Scientist: The target is a bacterial nucleotide pyrophosphohydrolase, with this sequence: MTPIAEKFLALLEITNRLRAPDGCPWDQKQTPQSFKHYLLEETQEVLEAIDADNPAHICEELGDLLFQIIFLSNLYQEKNLFTLAEVIDSITTKMIRRHPHVFGEATVASEQELRQQWQRIKNQENAEKLQAKEGRSTTLASENLTL

The starting minibinder is: SERLRKFREILRRFLESIRRTLRNFLRRVREAGFGNFEAFRDISMHYGAKFAKKFRRFREDVAAL

A model of the two together, with the target as the first chain:
Amino acid sequence: MTPIAEKFLALLEITNRLRAPDGCPWDQKQTPQSFKHYLLEETQEVLEAIDADNPAHICEELGDLLFQIIFLSNLYQEKNLFTLAEVIDSITTKMIRRHPHVFGEATVASEQELRQQWQRIKNQENAEKLQAKEGRSTTLASENLTL
Amino acid sequence: SERLRKFREILRRFLESIRRTLRNFLRRVREAGFGNFEAFRDISMHYGAKFAKKFRRFREDVAAL
Repeated sequence: MTPIAEKFLALLEITNRLRAPDGCPWDQKQTPQSFKHYLLEETQEVLEAIDADNPAHICEELGDLLFQIIFLSNLYQEKNLFTLAEVIDSITTKMIRRHPHVFGEATVASEQELRQQWQRIKNQENAEKLQAKEGRSTTLASENLTL
Repeated sequence: SERLRKFREILRRFLESIRRTLRNFLRRVREAGFGNFEAFRDISMHYGAKFAKKFRRFREDVAAL
């Protein structure tokens, strides 16, 4: 196991421990609704650290933001809705799909060509999401096309 | 001077950060309801830690000049 993988697992274990029965009462009380405010404000602190161009502050705030993403994911896992593994798989799969010039055999010669490729991929994703929703319920089918 | 210019920029960013943090604190207290003691205590502890971090960082930035 690589050093970064060991450190990431340690962070996951610490985060899980905070809401365990012997954990922190403040962390145990948080819900997605109460926690969304801390996430927004932490994003602002990342921006402040970047504006100050202080590497130590930036490193600290990126860690704080990473922790909050993991924490929020754990709240939804406790509700049996999804796991952190699903969160990571979703973004990993999306980024590979959107970069065929990196992970596949596509090529792009310009930034304009790259934007056109991204738009085609996004259009295909939306069409597939619409088809999946039509298989389950037609009354909700159109809402995702507005993004 | 260059050092004075850097100090003024550090101070400006610090004051803006404090102002935003105070605004967010007051908003959270208002949203929780002024009679909600448990929420007020939790909000106060959270923002107290944020203020302490910002004062520490201000001192560190000034010391590095």

All structures and outcomes here come from computation, not from measurement.

What do the binder mutations H46R and Y47N do?

Colleague: H46 rests against target Y38, and Y47 hydrogen-bonds to target E41. The variant ranks about level with the start, which remains the baseline. R46 touches target W26 and Y38, and binder K50 gains a salt bridge to target E41, perhaps offsetting N47's loss of contact.

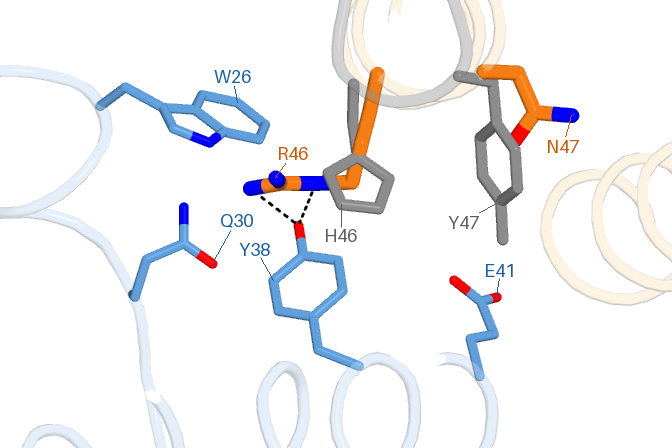
H46R and Y47N, with old side chains in gray, new ones in orange, and target W26, Q30, Y38 and E41 in blue. Throughout, dashed lines are the polar contacts of just the one model drawn; some don't hold up in repeat predictions, and the text doesn't count them.

Scientist: What about E60V?

Colleague: Binder E60 hydrogen-bonds to target H57. Predicted binding hardly changes, so the baseline stays. Valine makes no lasting contact, suggesting that this bond is dispensable.

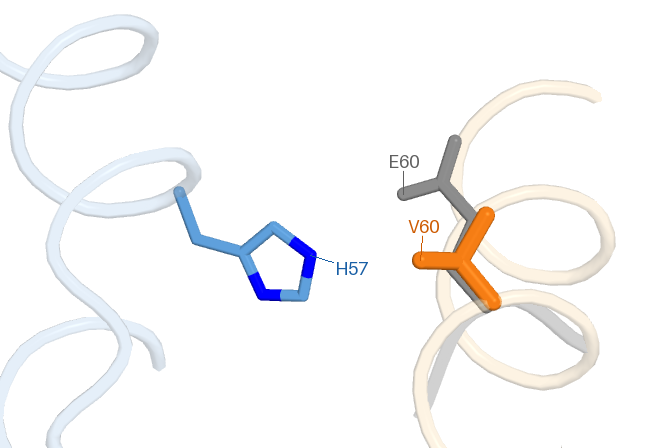
E60V beside target H57.

Scientist: And E38R with R41W?

Colleague: Binder E38 grazes target K29, while R41 has no stable partner. The calculation shows no preference, and neither is kept. W41 also finds no partner, and R38 brings positive charge near target K29, apparently at little cost.

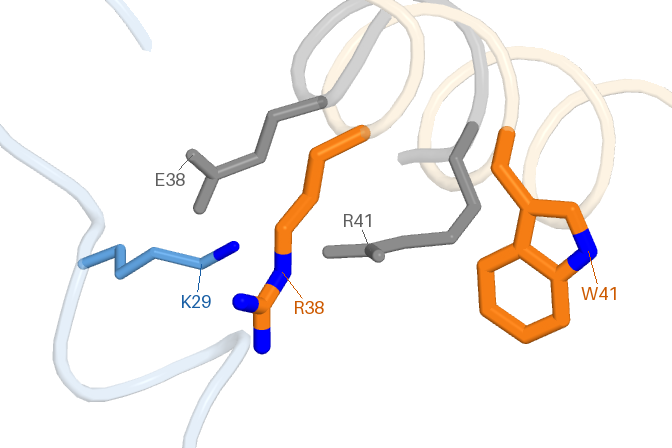
E38R and R41W, shown with target K29.

Scientist: How does R57Y fare?

Colleague: Binder R57 lies against target H57 and forms salt bridges with target E60 and E61. The variant scores far above the baseline and replaces it. Tyrosine packs against all three and hydrogen-bonds to both glutamates. Its ring probably covers this patch better while its hydroxyl preserves polar contact.

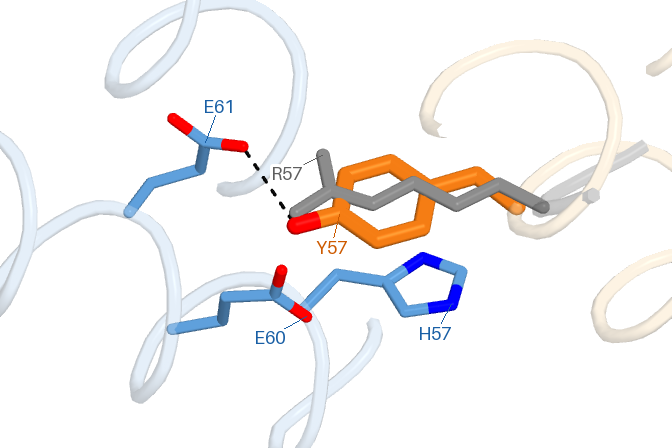
R57Y with target H57, E60 and E61.

Scientist: What happens with R28K and K50I?

Colleague: Binder R28 touches target H57's neighbor on the binding surface, H37, and K50 pairs with target E45. Together the mutations are expected to hurt, and are dropped. K28 touches target H37 and Y38, but I50 only skims target E41 and E45. Losing a positive charge among these acids may be the cost.

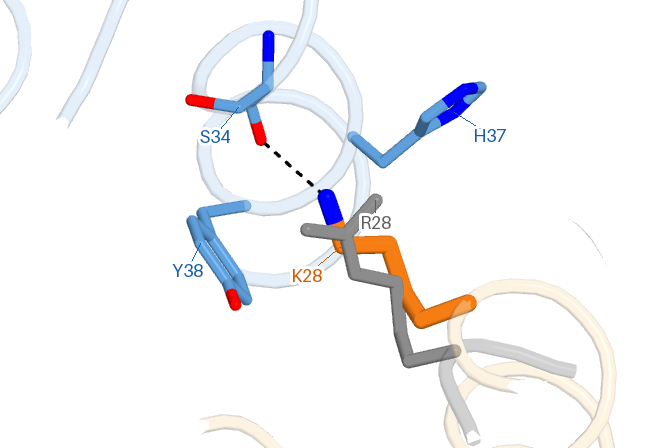
R28K with target S34, H37 and Y38.

Scientist: And E38K with K53Y?

Colleague: Binder E38 brushes target K29, while K53 forms salt bridges with target E45, E61 and D64. This variant ranks far lower and is discarded. Its placement is too uncertain to read contacts from. Removing lysine from that acidic cluster is a plausible cause, though the mutations aren't separated.

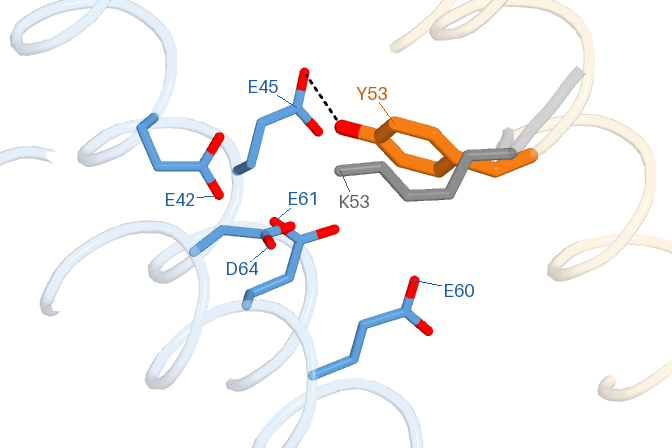
K53Y with target E42, E45, E60, E61 and D64.

Scientist: What does Y57K do?

Colleague: Binder Y57 covers target H57, E60 and E61. Lysine is predicted to impair binding, so tyrosine stays. K57 forms salt bridges with both glutamates but packs only against the histidine. As with arginine, charge seems not to substitute for the ring's fit.

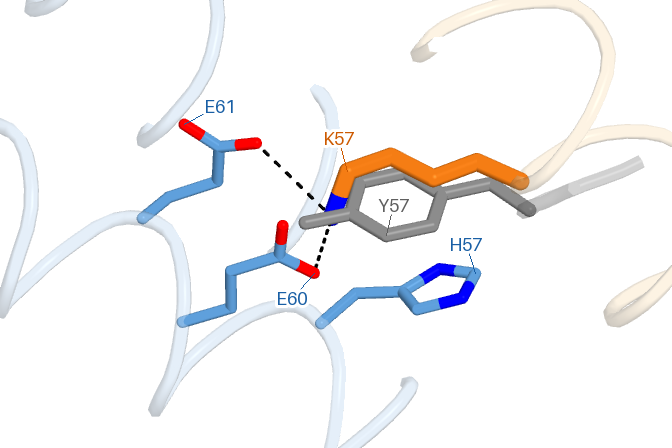
Y57K with target H57, E60 and E61.

Scientist: How about R28Y with D61E?

Colleague: Binder R28 leans on target H37, and D61 hydrogen-bonds to target N54. The calculation favors the pair, which joins the baseline. Y28 spans target H37 and Y38, binder E61 meets target H57, and binder T21 and N24 gain hydrogen bonds to target E41 as Y47 loses its own. Aromatic packing may contribute, but neither mutation can take sole credit.

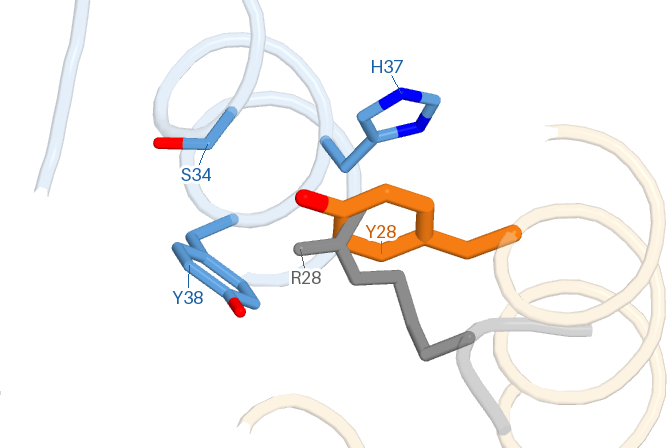
R28Y with target S34, H37 and Y38.

Scientist: And Y28T with K54D?

Colleague: Binder Y28 sits against target H37 and Y38, while K54 pairs with target E41, E45 and E48. The variant scores below the baseline and is set aside. Neither new residue holds a contact. Threonine is probably too short, and aspartate is likely repelled by the glutamates.

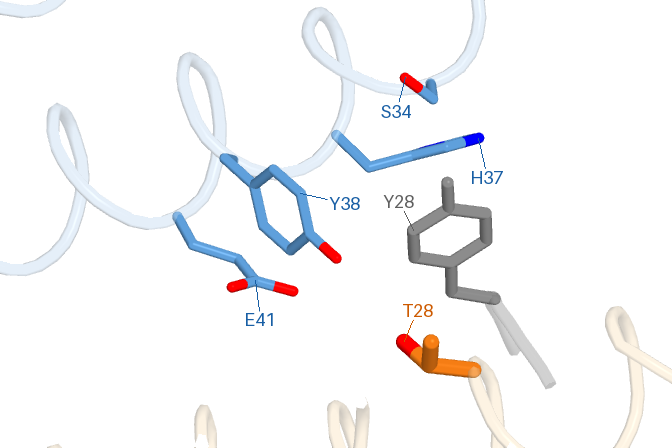
Y28T with target S34, H37, Y38 and E41.

Scientist: What comes of R20K?

Colleague: Binder R20 lies against target E48 in a salt bridge. The mutation is disfavored, so arginine remains. Lysine only just reaches target Q44 and E48. With charge unchanged, arginine's greater reach and broader hydrogen-bonding group probably make the difference.

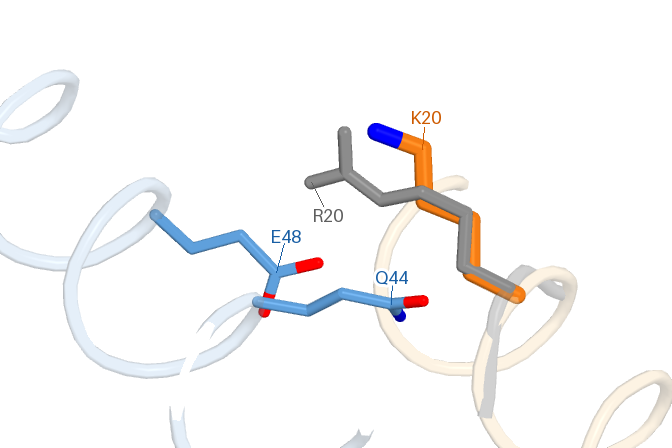
R20K with target Q44 and E48.

Scientist: What about R27E with F37L?

Colleague: Binder R27 grazes target L40, and F37 has no consistent target contact. The pair is predicted to improve binding and is carried forward. Neither new side chain engages the target steadily, so the contacts don't explain the gain.

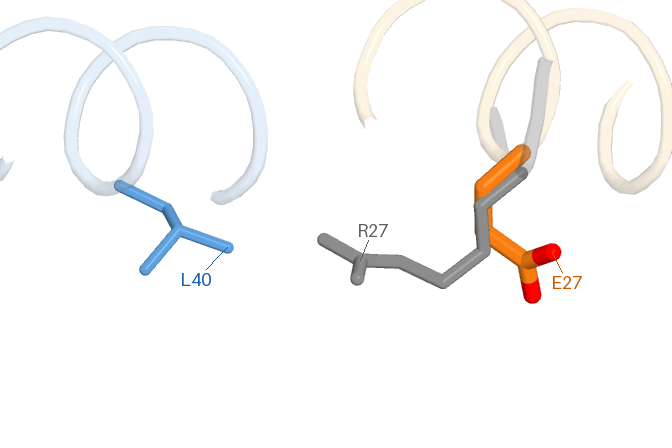
R27E with target L40.

Scientist: And R13S with N24R?

Colleague: Binder R13 touches target A52, and N24 hydrogen-bonds to target E41 and Q44. This ranks lower, leaving the baseline unchanged. S13 loses contact. R24 forms a salt bridge with target E41, while binder R20 loses its bonds to target E41 and Q44, so the arginines may compete for partners.

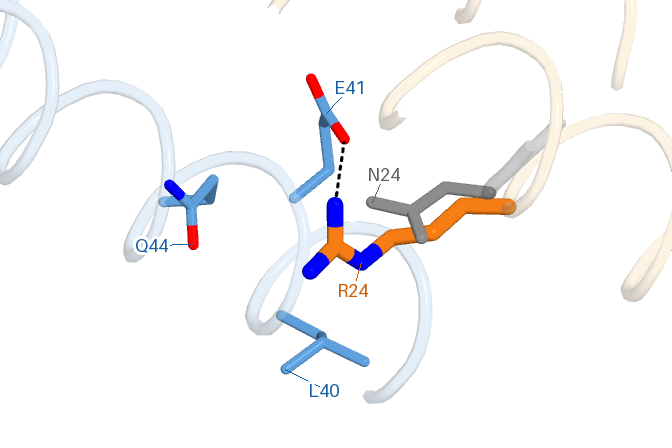
N24R with target L40, E41 and Q44.

Scientist: How do Y28R and E61L fare?

Colleague: Binder Y28 now contacts target S34, H37 and Y38, and binder E61 rests on target H57. The combination is expected to hurt and isn't kept. L61 touches target A52, N54 and H57. R28 keeps target H37 and pairs with target E41, which may not compensate for the ring's wider packing.

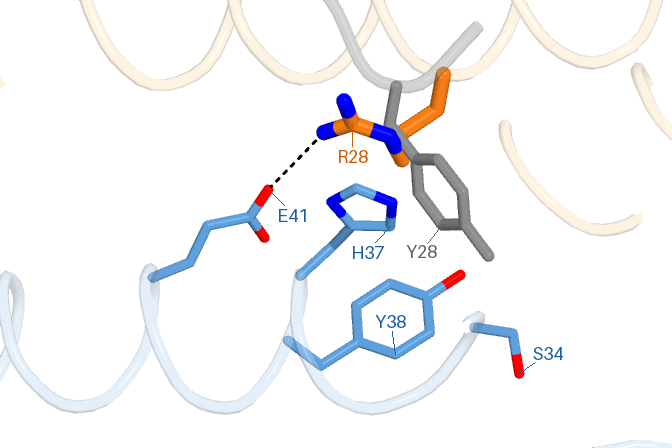
Y28R with target S34, H37, Y38 and E41.

Scientist: What does Y57R do in this baseline?

Colleague: Binder Y57 still packs against target H57, E60 and E61, hydrogen-bonding to the acids. The variant scores far below the baseline, so tyrosine is retained. Arginine restores the salt bridges but packs less widely, and binder D42 and M45 lose contacts with target W26. The ring may help seat the whole helix.

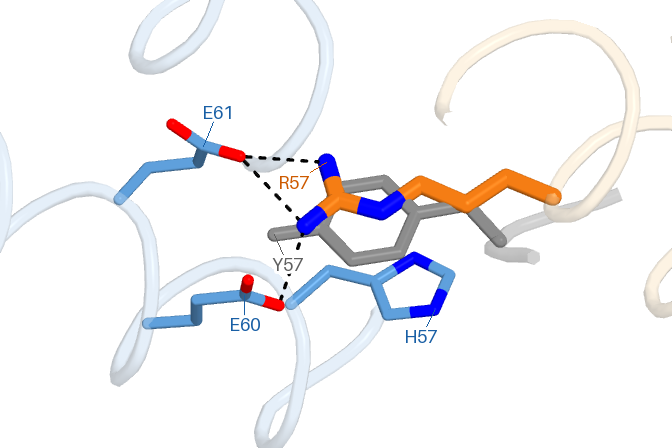
Y57R with target H57, E60 and E61.

Scientist: And R13L?

Colleague: Binder R13 rests against target A52. The ranking is essentially unchanged, and the baseline stands. Leucine touches the same alanine, suggesting that this contact needs no charge.

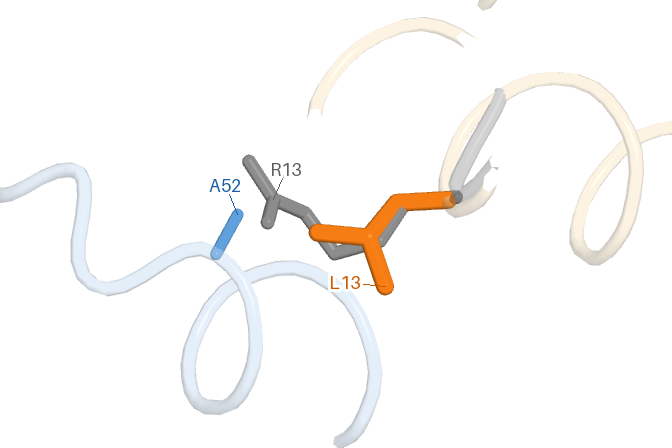
R13L beside target A52.

Scientist: What about T21F with Y28R?

Colleague: Binder T21 hydrogen-bonds to target E41, and Y28 covers target S34, H37 and Y38. The calculation disfavors this pair, and it is dropped. F21 has no stable contact. R28 pairs with target E41, while binder R20 and N24 lose their bonds to it. Both the disturbed polar network and the missing tyrosine could matter.

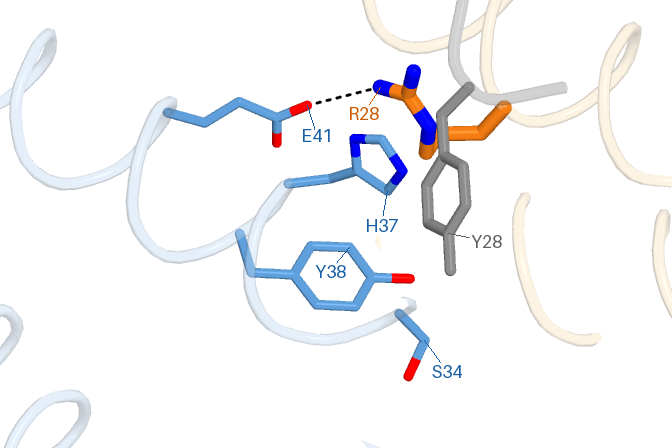
Y28R with target S34, H37, Y38 and E41.

Scientist: Which design ranks highest overall?

Colleague: The one carrying R27E, R28Y, F37L, R57Y and D61E. It ranks far above the start, with a confidently predicted interface: SERLRKFREILRRFLESIRRTLRNFLEYVREAGFGNLEAFRDISMHYGAKFAKKFRYFREEVAAL

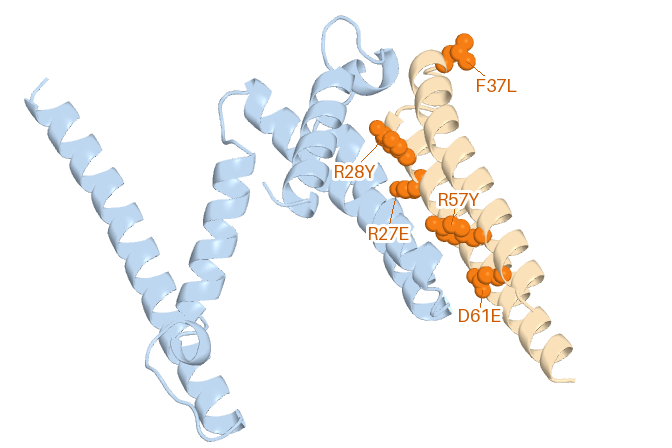
The final complex, with the target in pale blue, the binder in pale orange, and side chains that differ from the start as orange spheres.

Scientist: So what does this target want from a binder?

Colleague: The predictions favor positive charge facing its acidic center, with aromatic packing on either side. The clearest preference is tyrosine at binder position 57, against target H57, E60 and E61. Tyrosine also appears favored at binder position 28, against target H37 and Y38, although that evidence comes from paired mutations.

Between them, binder K50, K53 and K54 pair with the acids around target E45. Binder position 20 prefers arginine to lysine, and the small polar T21 and N24 hydrogen-bond to target E41. Binder D42, M45 and H46 cover target W26, while binder positions 13 and 60 tolerate the hydrophobic replacements tried.

The predictions argue against trading either tyrosine for a positive residue just to gain a salt bridge. Less directly, they also discourage removing the central lysines or crowding the network around target E41 with bulky side chains.